User: The target is ketohydroxyglutarate aldolase from Actinomycetes: MDQNIMVTVEDAHQERIKAVADQLRAAGMRVRQVLPTIGVITGTVPESHRDAIDNVGGVARVEEQEAPRVPPPDAEIQ
The starting nanobody is: QLQLVESGGGLVQAGGSMRLSCAASGTTGRLIFGWHRQAPGKQRELVARIDGDYTFYDDSVKGRFTISRDNTKNTVYLQMNSLKVEDTAVYYCAALLLPHDPSIPYEIYWGQGTQVTVSS

Computed backbone of the complex, before any changes:
């Protein structure tokens, strides 16, 4: 089962956050948005890969979110 | 529509203190706040952010700046102590609006900025 998560990045420099996003993708996260303004990356992850997200370098915090409504069109970067 | 209004900037001597405020109005959704600054000739950079109990500070301000939030006023503060000439910049409040449905894109809002000038 996929979980919606919001990942807070320790150091939100533009180049650093892009690299963290790539590592999150490699760890099983389907990235929806990369938001360098606040240092946040959003998306979904299978429950079986949730622990791997915590081990990605540069991850300060992972928060799980509920998804009660119909999904919007895909958007990855703002 | 979310609006952010900064206040509290001005002129201060090095070693002094100043508190910036950012009042948010126009929505009741969950907000993650950040303070940014842009010094002359430099890119805008994140200084501090707050989300509930979690705070982040850029290394250049750790131990000198404190971000805090008053949820009853939907206002975020930046207490700046031991100010240095290098802290001179326009300071901007930013907010990330989190929708009820996390599959809906998160939105970023900016204030208009407040000048902080630190003189030696």
């Amino acid at each position: 089962m996929d979980q919606n998560i919001m990942v807070t990045v320790e150091d939100a420099h533009q180049e650093r956050i892009k690299a963290v996003a790539d590592q999150l993708r490699a760890a099983g996260m389907r990235v929806r948005q990369v938001l360098p303004t606040i240092g946040v990356i959003t998306g979904t992850v299978p429950e079986s890969h949730r622990d791997a997200i915590d081990n990605v370098g540069g991850v300060a915090r992972v928060e799980e979110q509920e998804a009660p409504r119909v999904p919007p069109p895909d958007a990855e970067i703002q | 529509q979310l609006q952010l209004v900064e206040s509290g900037g001005g002129l201060v001597q090095a070693g002094g203190s100043m508190r910036l405020s950012c009042a948010a109005s126009g929505t009741t959704g969950r907000l993650i706040f950040g303070w940014h600054r842009q010094a002359p000739g430099k890119q805008r950079e994140l200084v501090a952010r707050i989300d509930g109990d979690y705070t982040f500070y850029d290394d250049s301000v750790k131990g000198r700046f404190t971000i805090s939030r008053d949820n009853t006023k939907n206002t975020v503060y930046l207490q700046m102590n031991s100010l240095k000439v290098e802290d001179t910049a326009v300071y901007y409040c930013a907010a990330l609006l989190l929708p009820h449905d996390p599959s809906i894109p998160y939105e970023i809002y900016w204030g208009q900025g407040t000048q902080v000038t630190v003189s030696s």
Where do they meet?

Advisor: The site spans target strands carrying Met6, Leu35 and the charged Arg61 and Glu63, plus nearby loops, including Thr37 and Ile38. All structures and outcomes here come from computation, not experiment. Numbering runs sequentially along each chain, without an antibody scheme. Each design alters the incumbent, the best nanobody so far.

User: Binder Gly34 grazes target Ile38, and Tyr54 in CDR2 rests on target Arg61. Does changing glycine 34 to proline and tyrosine 54 to glycine improve binding?

Advisor: No, predicted binding falls sharply, and no reliable pose emerges. Proline may distort its strand while glycine removes packing, but their effects cannot be separated.

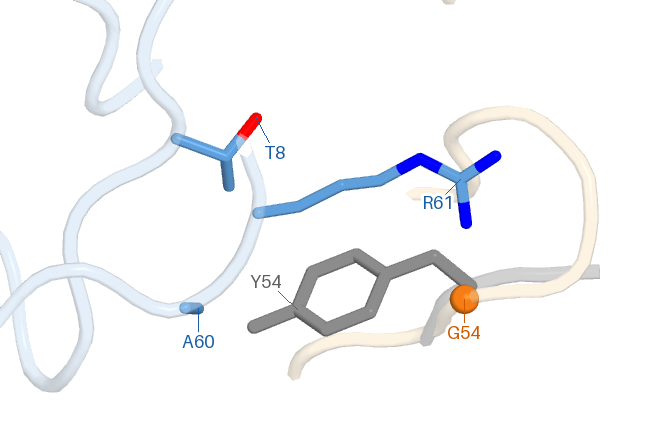
Tyrosine 54 to glycine near target Thr8, Ala60 and Arg61, with the old side chain gray, the new residue orange and the target blue. Only one of the repeated predictions is pictured each time, with dashes for its possible hydrogen bonds; the text counts only contacts that most of the models share.

User: In CDR3, Asp101 touches target Pro68, while Tyr106 contacts target Met6, Leu35 and Thr42 and makes a backbone hydrogen bond to Gln33. Does changing aspartate 101 to asparagine and tyrosine 106 to asparagine weaken binding, as my colleague thinks?

Advisor: Yes, greatly, in the prediction. The pose is uncertain, but a small polar side chain probably cannot cover the tyrosine's largely hydrophobic patch.

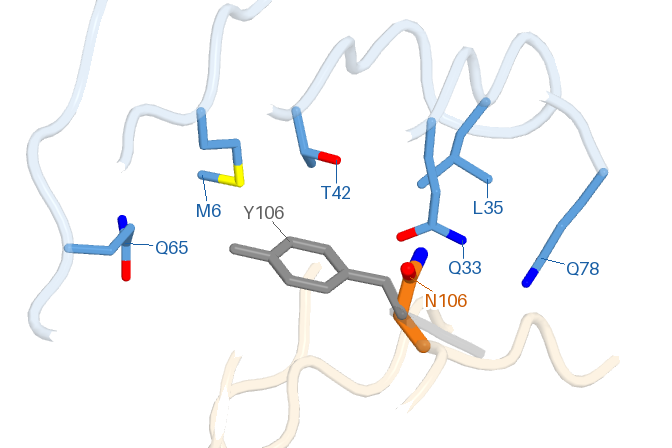
Tyrosine 106 to asparagine, overlaid on the incumbent's pose near target Met6, Leu35 and Thr42.

User: Arg49 in CDR2 hydrogen-bonds to the backbone of target Val9 and Ile38 and lies against Ile38. Arginine 49 to asparagine: stronger or weaker?

Advisor: Much weaker, as modelled, with no dependable pose. Asparagine is probably too short to reach those backbone groups.

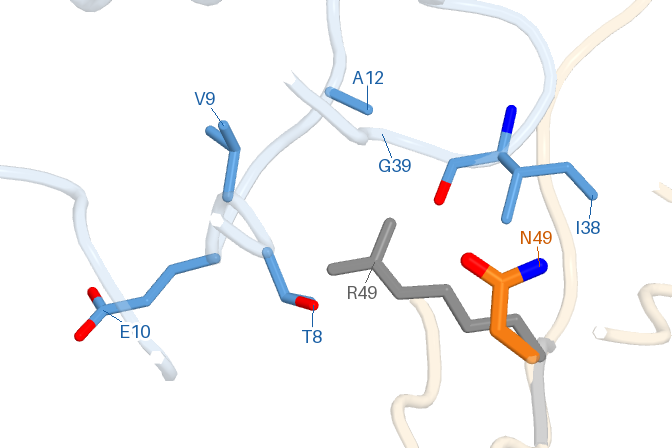
Arginine 49 to asparagine, overlaid on the incumbent's pose near target Val9 and Ile38.

User: Does changing just tyrosine 106 to methionine, over target Met6, Leu35 and Thr42, tighten or loosen the complex?

Advisor: It loosens the modelled complex and leaves the pose unsettled. Hydrophobicity alone seems a poor substitute for the broad aromatic ring.

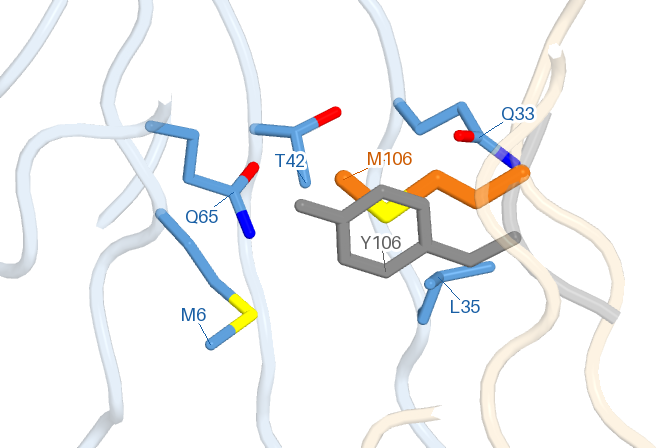
Tyrosine 106 to methionine near target Met6, Leu35 and Thr42.

User: Pro102 in CDR3 touches target Asn4, Gln65, Glu66 and Ala67, with a backbone hydrogen bond to Arg32. Does proline 102 to alanine help?

Advisor: No, predicted binding stays about the same, so proline remains. Alanine keeps the contacts with target Asn4 and Arg32, and binder Ile108 gains target Ile38, perhaps offsetting the lost packing.

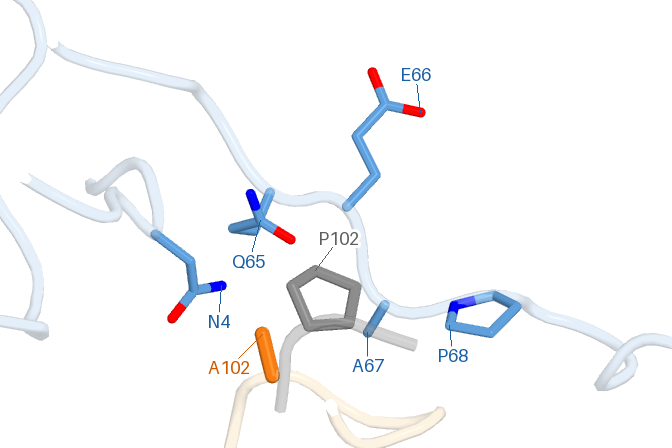
Proline 102 to alanine near target Asn4 and Gln65 through Pro68.

User: My colleague expects poorer binding from arginine 49 to leucine, beside target Val9 and Ile38, with proline 102 to tryptophan, beside target Asn4 and Gln65. Is that so?

Advisor: Yes, computed binding is far poorer, without a trustworthy pose. Leucine cannot make arginine's hydrogen bonds, and tryptophan may crowd the target loop.

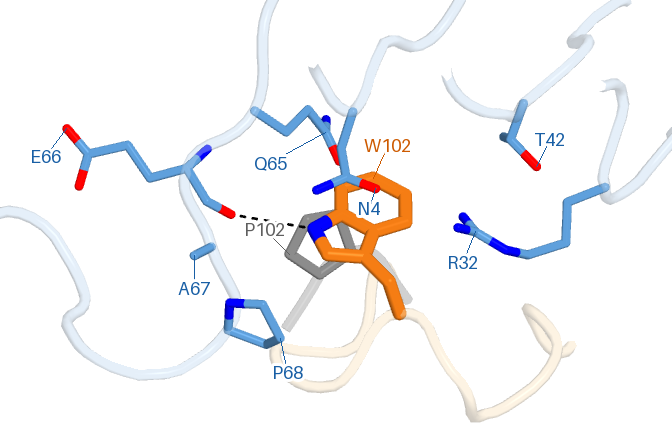
Proline 102 to tryptophan near target Asn4, Arg32 and Gln65 through Pro68.

User: Ser103 in CDR3 brushes target Arg32. Serine 103 to threonine, again with arginine 49 to leucine: stronger or weaker?

Advisor: Weaker in the prediction, with the pose unresolved. Every design lacking Arg49 so far suffers, which suggests its hydrogen bonds matter, though threonine's share is unknown.

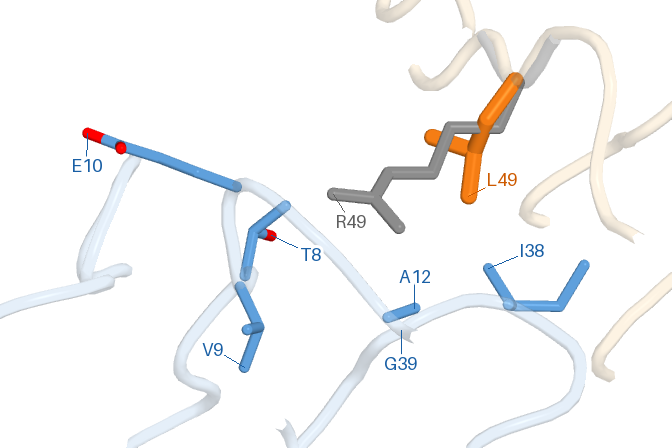
Arginine 49 to leucine, overlaid on the incumbent's pose near target Val9 and Ile38.

User: Binder Tyr54 lies against target Arg61, and Pro105 in CDR3 hardly reaches target Gln33. Do tyrosine 54 to histidine and proline 105 to leucine tighten or loosen the complex?

Advisor: They tighten the modelled complex, making this the incumbent. His54 still meets target Arg61, and Leu105 covers target Arg32 and Gln33, although binder Phe56 leaves target Glu10. Leucine's reach across those side chains' carbon stems may explain the gain.

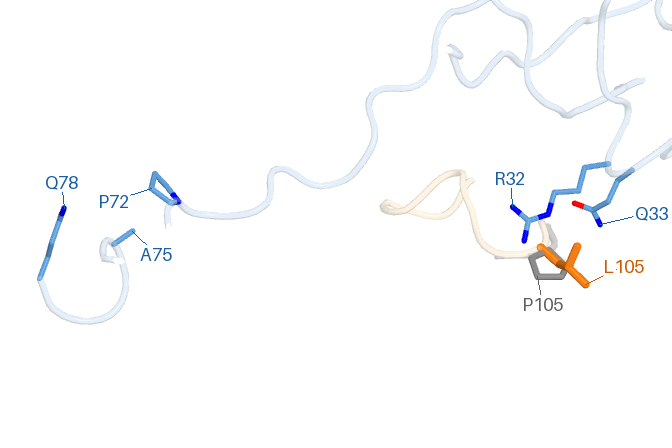
Proline 105 to leucine near target Arg32 and Gln33.

User: Phe56 in CDR2 now rests on target Asp11 and Ala12. Does phenylalanine 56 to histidine improve binding?

Advisor: Yes, predicted binding rises greatly, and the replacement is kept. His56 contacts target Glu10 and hydrogen-bonds to its backbone, while binder Leu46 gains target Ile38. A ring that can donate a hydrogen bond probably suits this polar loop better.

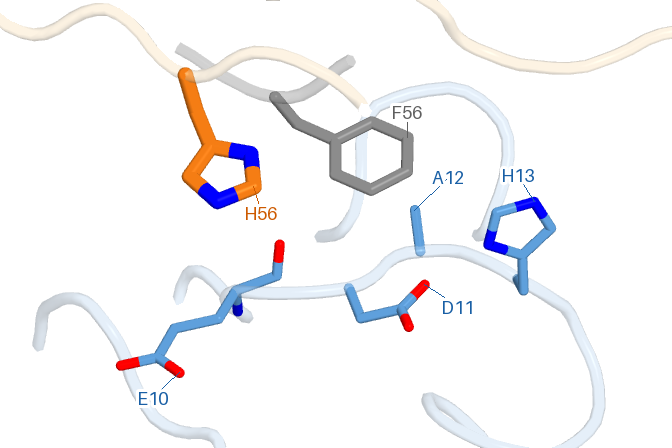
Phenylalanine 56 to histidine near target Glu10 through His13.

User: Binder His54 sits against target Arg61. Does returning histidine 54 to tyrosine weaken binding, as my colleague suspects?

Advisor: No, predicted binding is comparable, and histidine stays. Tyrosine touches target Thr8, Ala60 and Arg61. Binder Arg49 and Asp51 gain hydrogen bonds, but Asp51 loses its salt bridge to target Arg61, and binder Leu46 loses its contact. These shifts may cancel, and the tie hints that Leu105 drove the earlier paired gain.

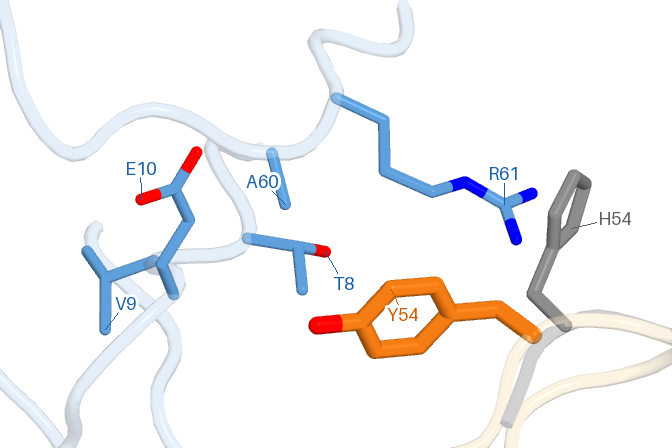
Histidine 54 to tyrosine near target Thr8, Ala60 and Arg61.

User: Asp51 in CDR2 pairs with target Arg61 but lies near the like-charged Glu63, and Leu98 in CDR3 contacts target Met6. Aspartate 51 to proline with leucine 98 to phenylalanine: stronger or weaker?

Advisor: Far weaker, as computed. Pro51 meets target Thr8, Phe98 meets target Met6 and Gln65, and other contacts shift. Losing the salt bridge, constraining the backbone or adding bulk could each be responsible.

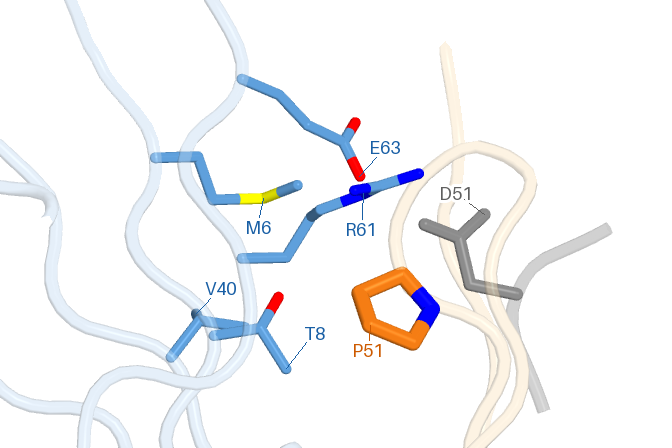
Aspartate 51 to proline near target Thr8, Arg61 and Glu63.

User: Phe33 in CDR1 skims target Ile38, while Leu105 covers target Arg32 and Gln33. Do phenylalanine 33 to leucine and leucine 105 to glutamine tighten or loosen the complex?

Advisor: They loosen the modelled complex considerably. Leu33 has no lasting contact, Gln105 retains only target Gln33, and binder Leu46 loses target Ile38. Besides the lost packing, removing Phe33 may unsettle the nanobody's own fold.

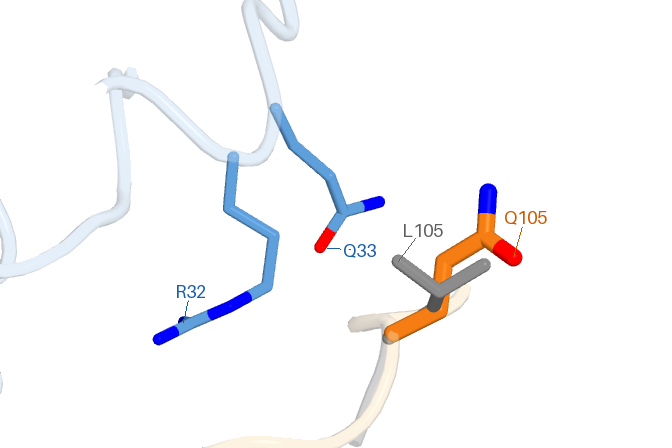
Leucine 105 to glutamine near target Arg32 and Gln33.

User: Binder Leu98 presses against target Met6. Does leucine 98 to valine improve binding?

Advisor: Yes, predicted binding goes up, giving a new incumbent. Valine only grazes target Met6 and Gln65, so the contacts do not explain the gain. A smaller side chain may let CDR3 settle more comfortably.

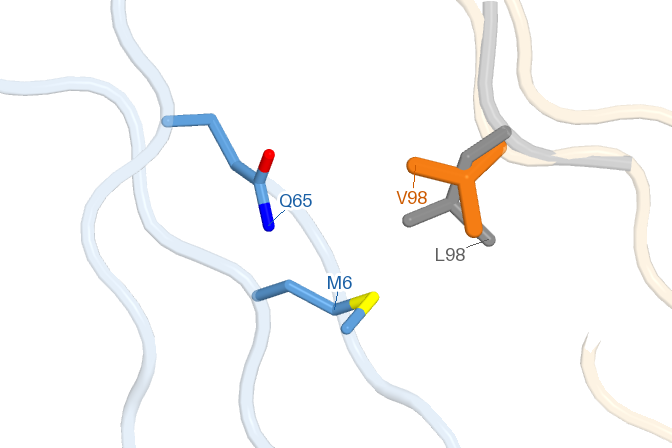
Leucine 98 to valine near target Met6 and Gln65.

User: Binder Tyr106 now covers target Met6 and Thr42, keeping its backbone bond to Gln33. My colleague thinks tyrosine 106 to aspartate binds more poorly. Does it?

Advisor: Yes, far more poorly in the prediction, with no convincing pose. Like the other replacements here it removes the ring, and burying a charge probably adds to the cost.

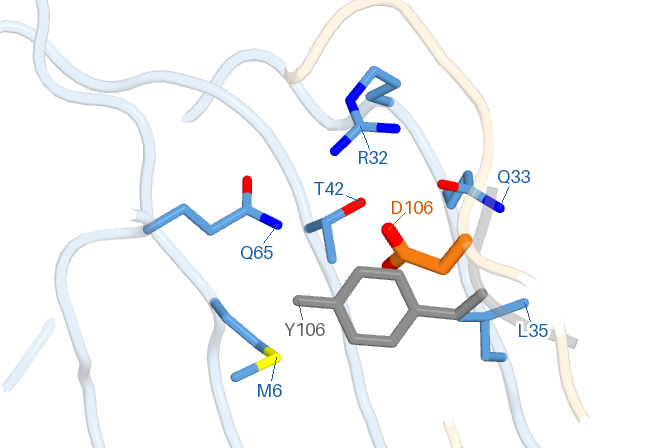
Tyrosine 106 to aspartate near target Met6, Gln33 and Thr42.

User: Binder His54 now both lies against target Arg61 and hydrogen-bonds to it. Histidine 54 to glutamine: stronger or weaker?

Advisor: Weaker, as modelled. Glutamine scarcely reaches target Arg61. Since histidine and tyrosine fare alike, a flat ring against the arginine seems to be what counts.

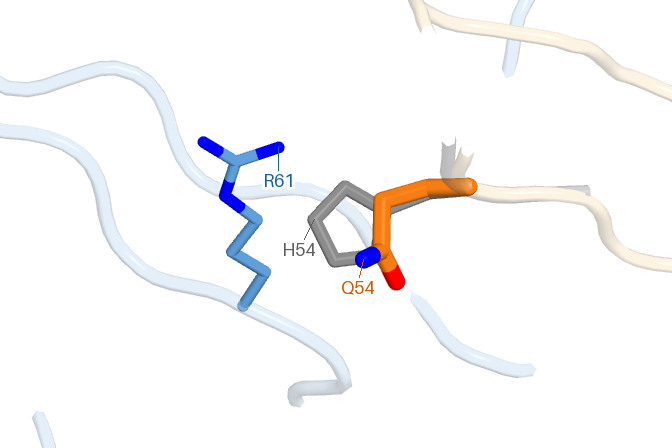
Histidine 54 to glutamine near target Arg61.

User: Ile32 in CDR1 contacts target Met6 and Ile38, and Val98 brushes target Met6 and Gln65. Do isoleucine 32 to valine and valine 98 to isoleucine tighten or loosen the complex?

Advisor: They loosen the computed complex. Val32 keeps only target Ile38, Ile98 meets target Met6, and binder Leu96 loses target Leu35. Moving bulk between these positions apparently spoils the fit.

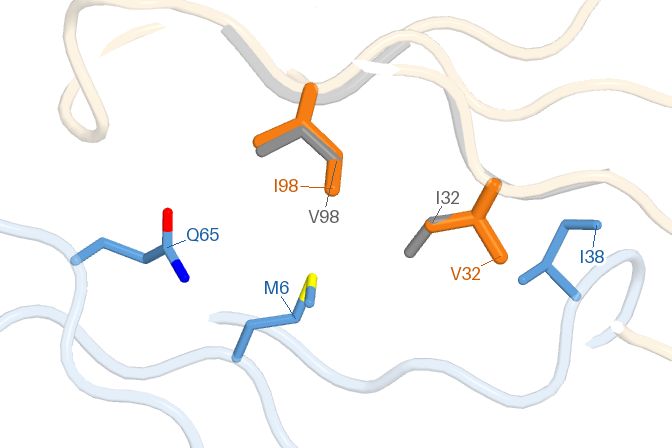
Isoleucine 32 to valine and valine 98 to isoleucine near target Met6, Ile38 and Gln65.

User: With Val98 skimming target Met6 and Leu105 covering target Arg32 and Gln33, does changing valine 98 to leucine and leucine 105 to glutamine help?

Advisor: No, predicted binding drops. Leu98 regains packing against target Met6, while Gln105 loses target Arg32. Undoing the favorable valine probably contributes, so glutamine's own cost is uncertain.

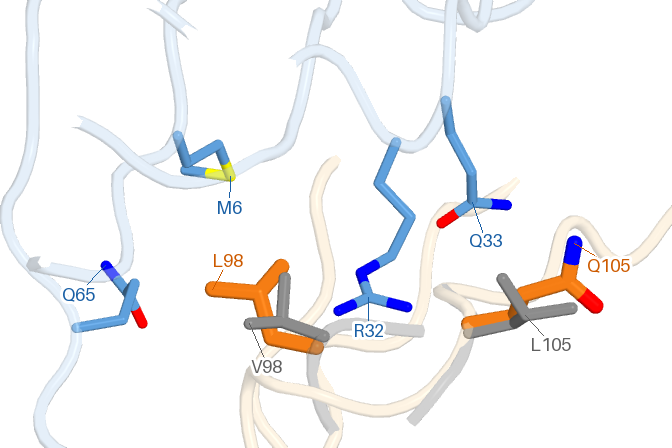
Leucine 105 to glutamine and valine 98 to leucine near target Met6, Arg32, Gln33 and Gln65.

User: Ile104 in CDR3 makes only glancing contact with target Arg32. Does isoleucine 104 to aspartate weaken binding, as my colleague believes?

Advisor: No, predicted binding is comparable, and the incumbent stands. Aspartate also just grazes target Arg32 and forms no salt bridge, so this position probably faces mostly solvent.

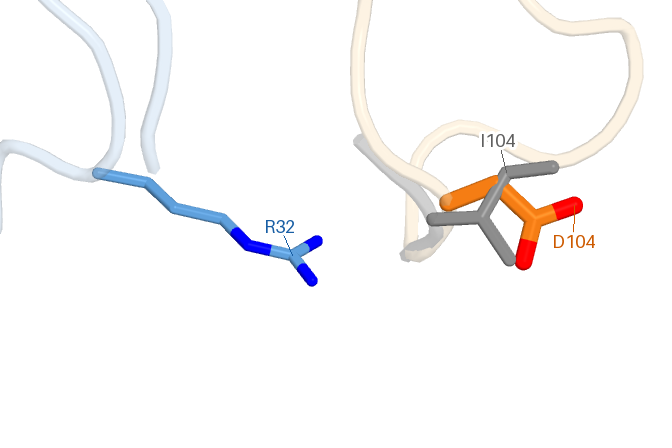
Isoleucine 104 to aspartate near target Arg32.

User: Which design is best overall?

Advisor: The one combining tyrosine 54 to histidine, phenylalanine 56 to histidine, leucine 98 to valine and proline 105 to leucine. It is predicted to bind far better than the start, with a confidently modelled interface.
Its sequence is: QLQLVESGGGLVQAGGSMRLSCAASGTTGRLIFGWHRQAPGKQRELVARIDGDHTHYDDSVKGRFTISRDNTKNTVYLQMNSLKVEDTAVYYCAALLVPHDPSILYEIYWGQGTQVTVSS

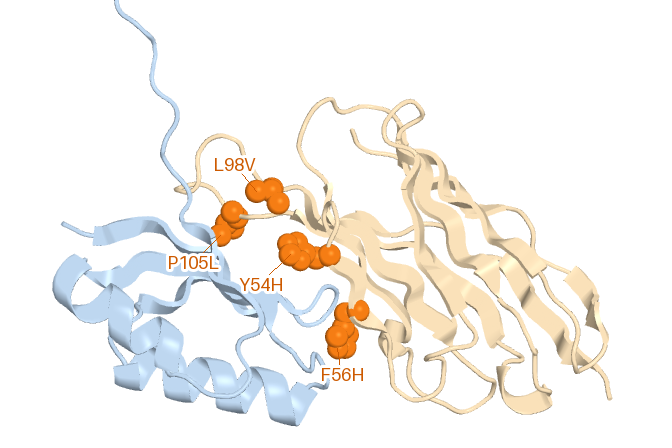
The final complex, with the target pale blue, the binder pale orange and side chains that differ from the start as orange spheres.

User: What does this target want from a binder?

Advisor: The predictions favor hydrophobic cover over target Met6, Leu35 and Ile38, supplied by binder Ile32, Leu96 and the aromatic Tyr106, with a compact valine at 98. Binder His36, Ile108 and Trp110 surround target Thr37, though no design tests them.

Around that patch, they favor binder Arg49 and His56 donating hydrogen bonds to the target backbone. Target Arg61 is best met by a ring at binder position 54, probably helped by Asp51, and target Arg32 and Gln33 apparently by binder Leu105.

Binder positions 102 and 104 tolerate alanine and aspartate respectively. The predictions argue against shortening Arg49, removing the ring at 54 or 106, or enlarging Val98. Less certainly, since these come only in paired replacements, they also disfavor replacing Phe33 or placing proline at 34 or 51.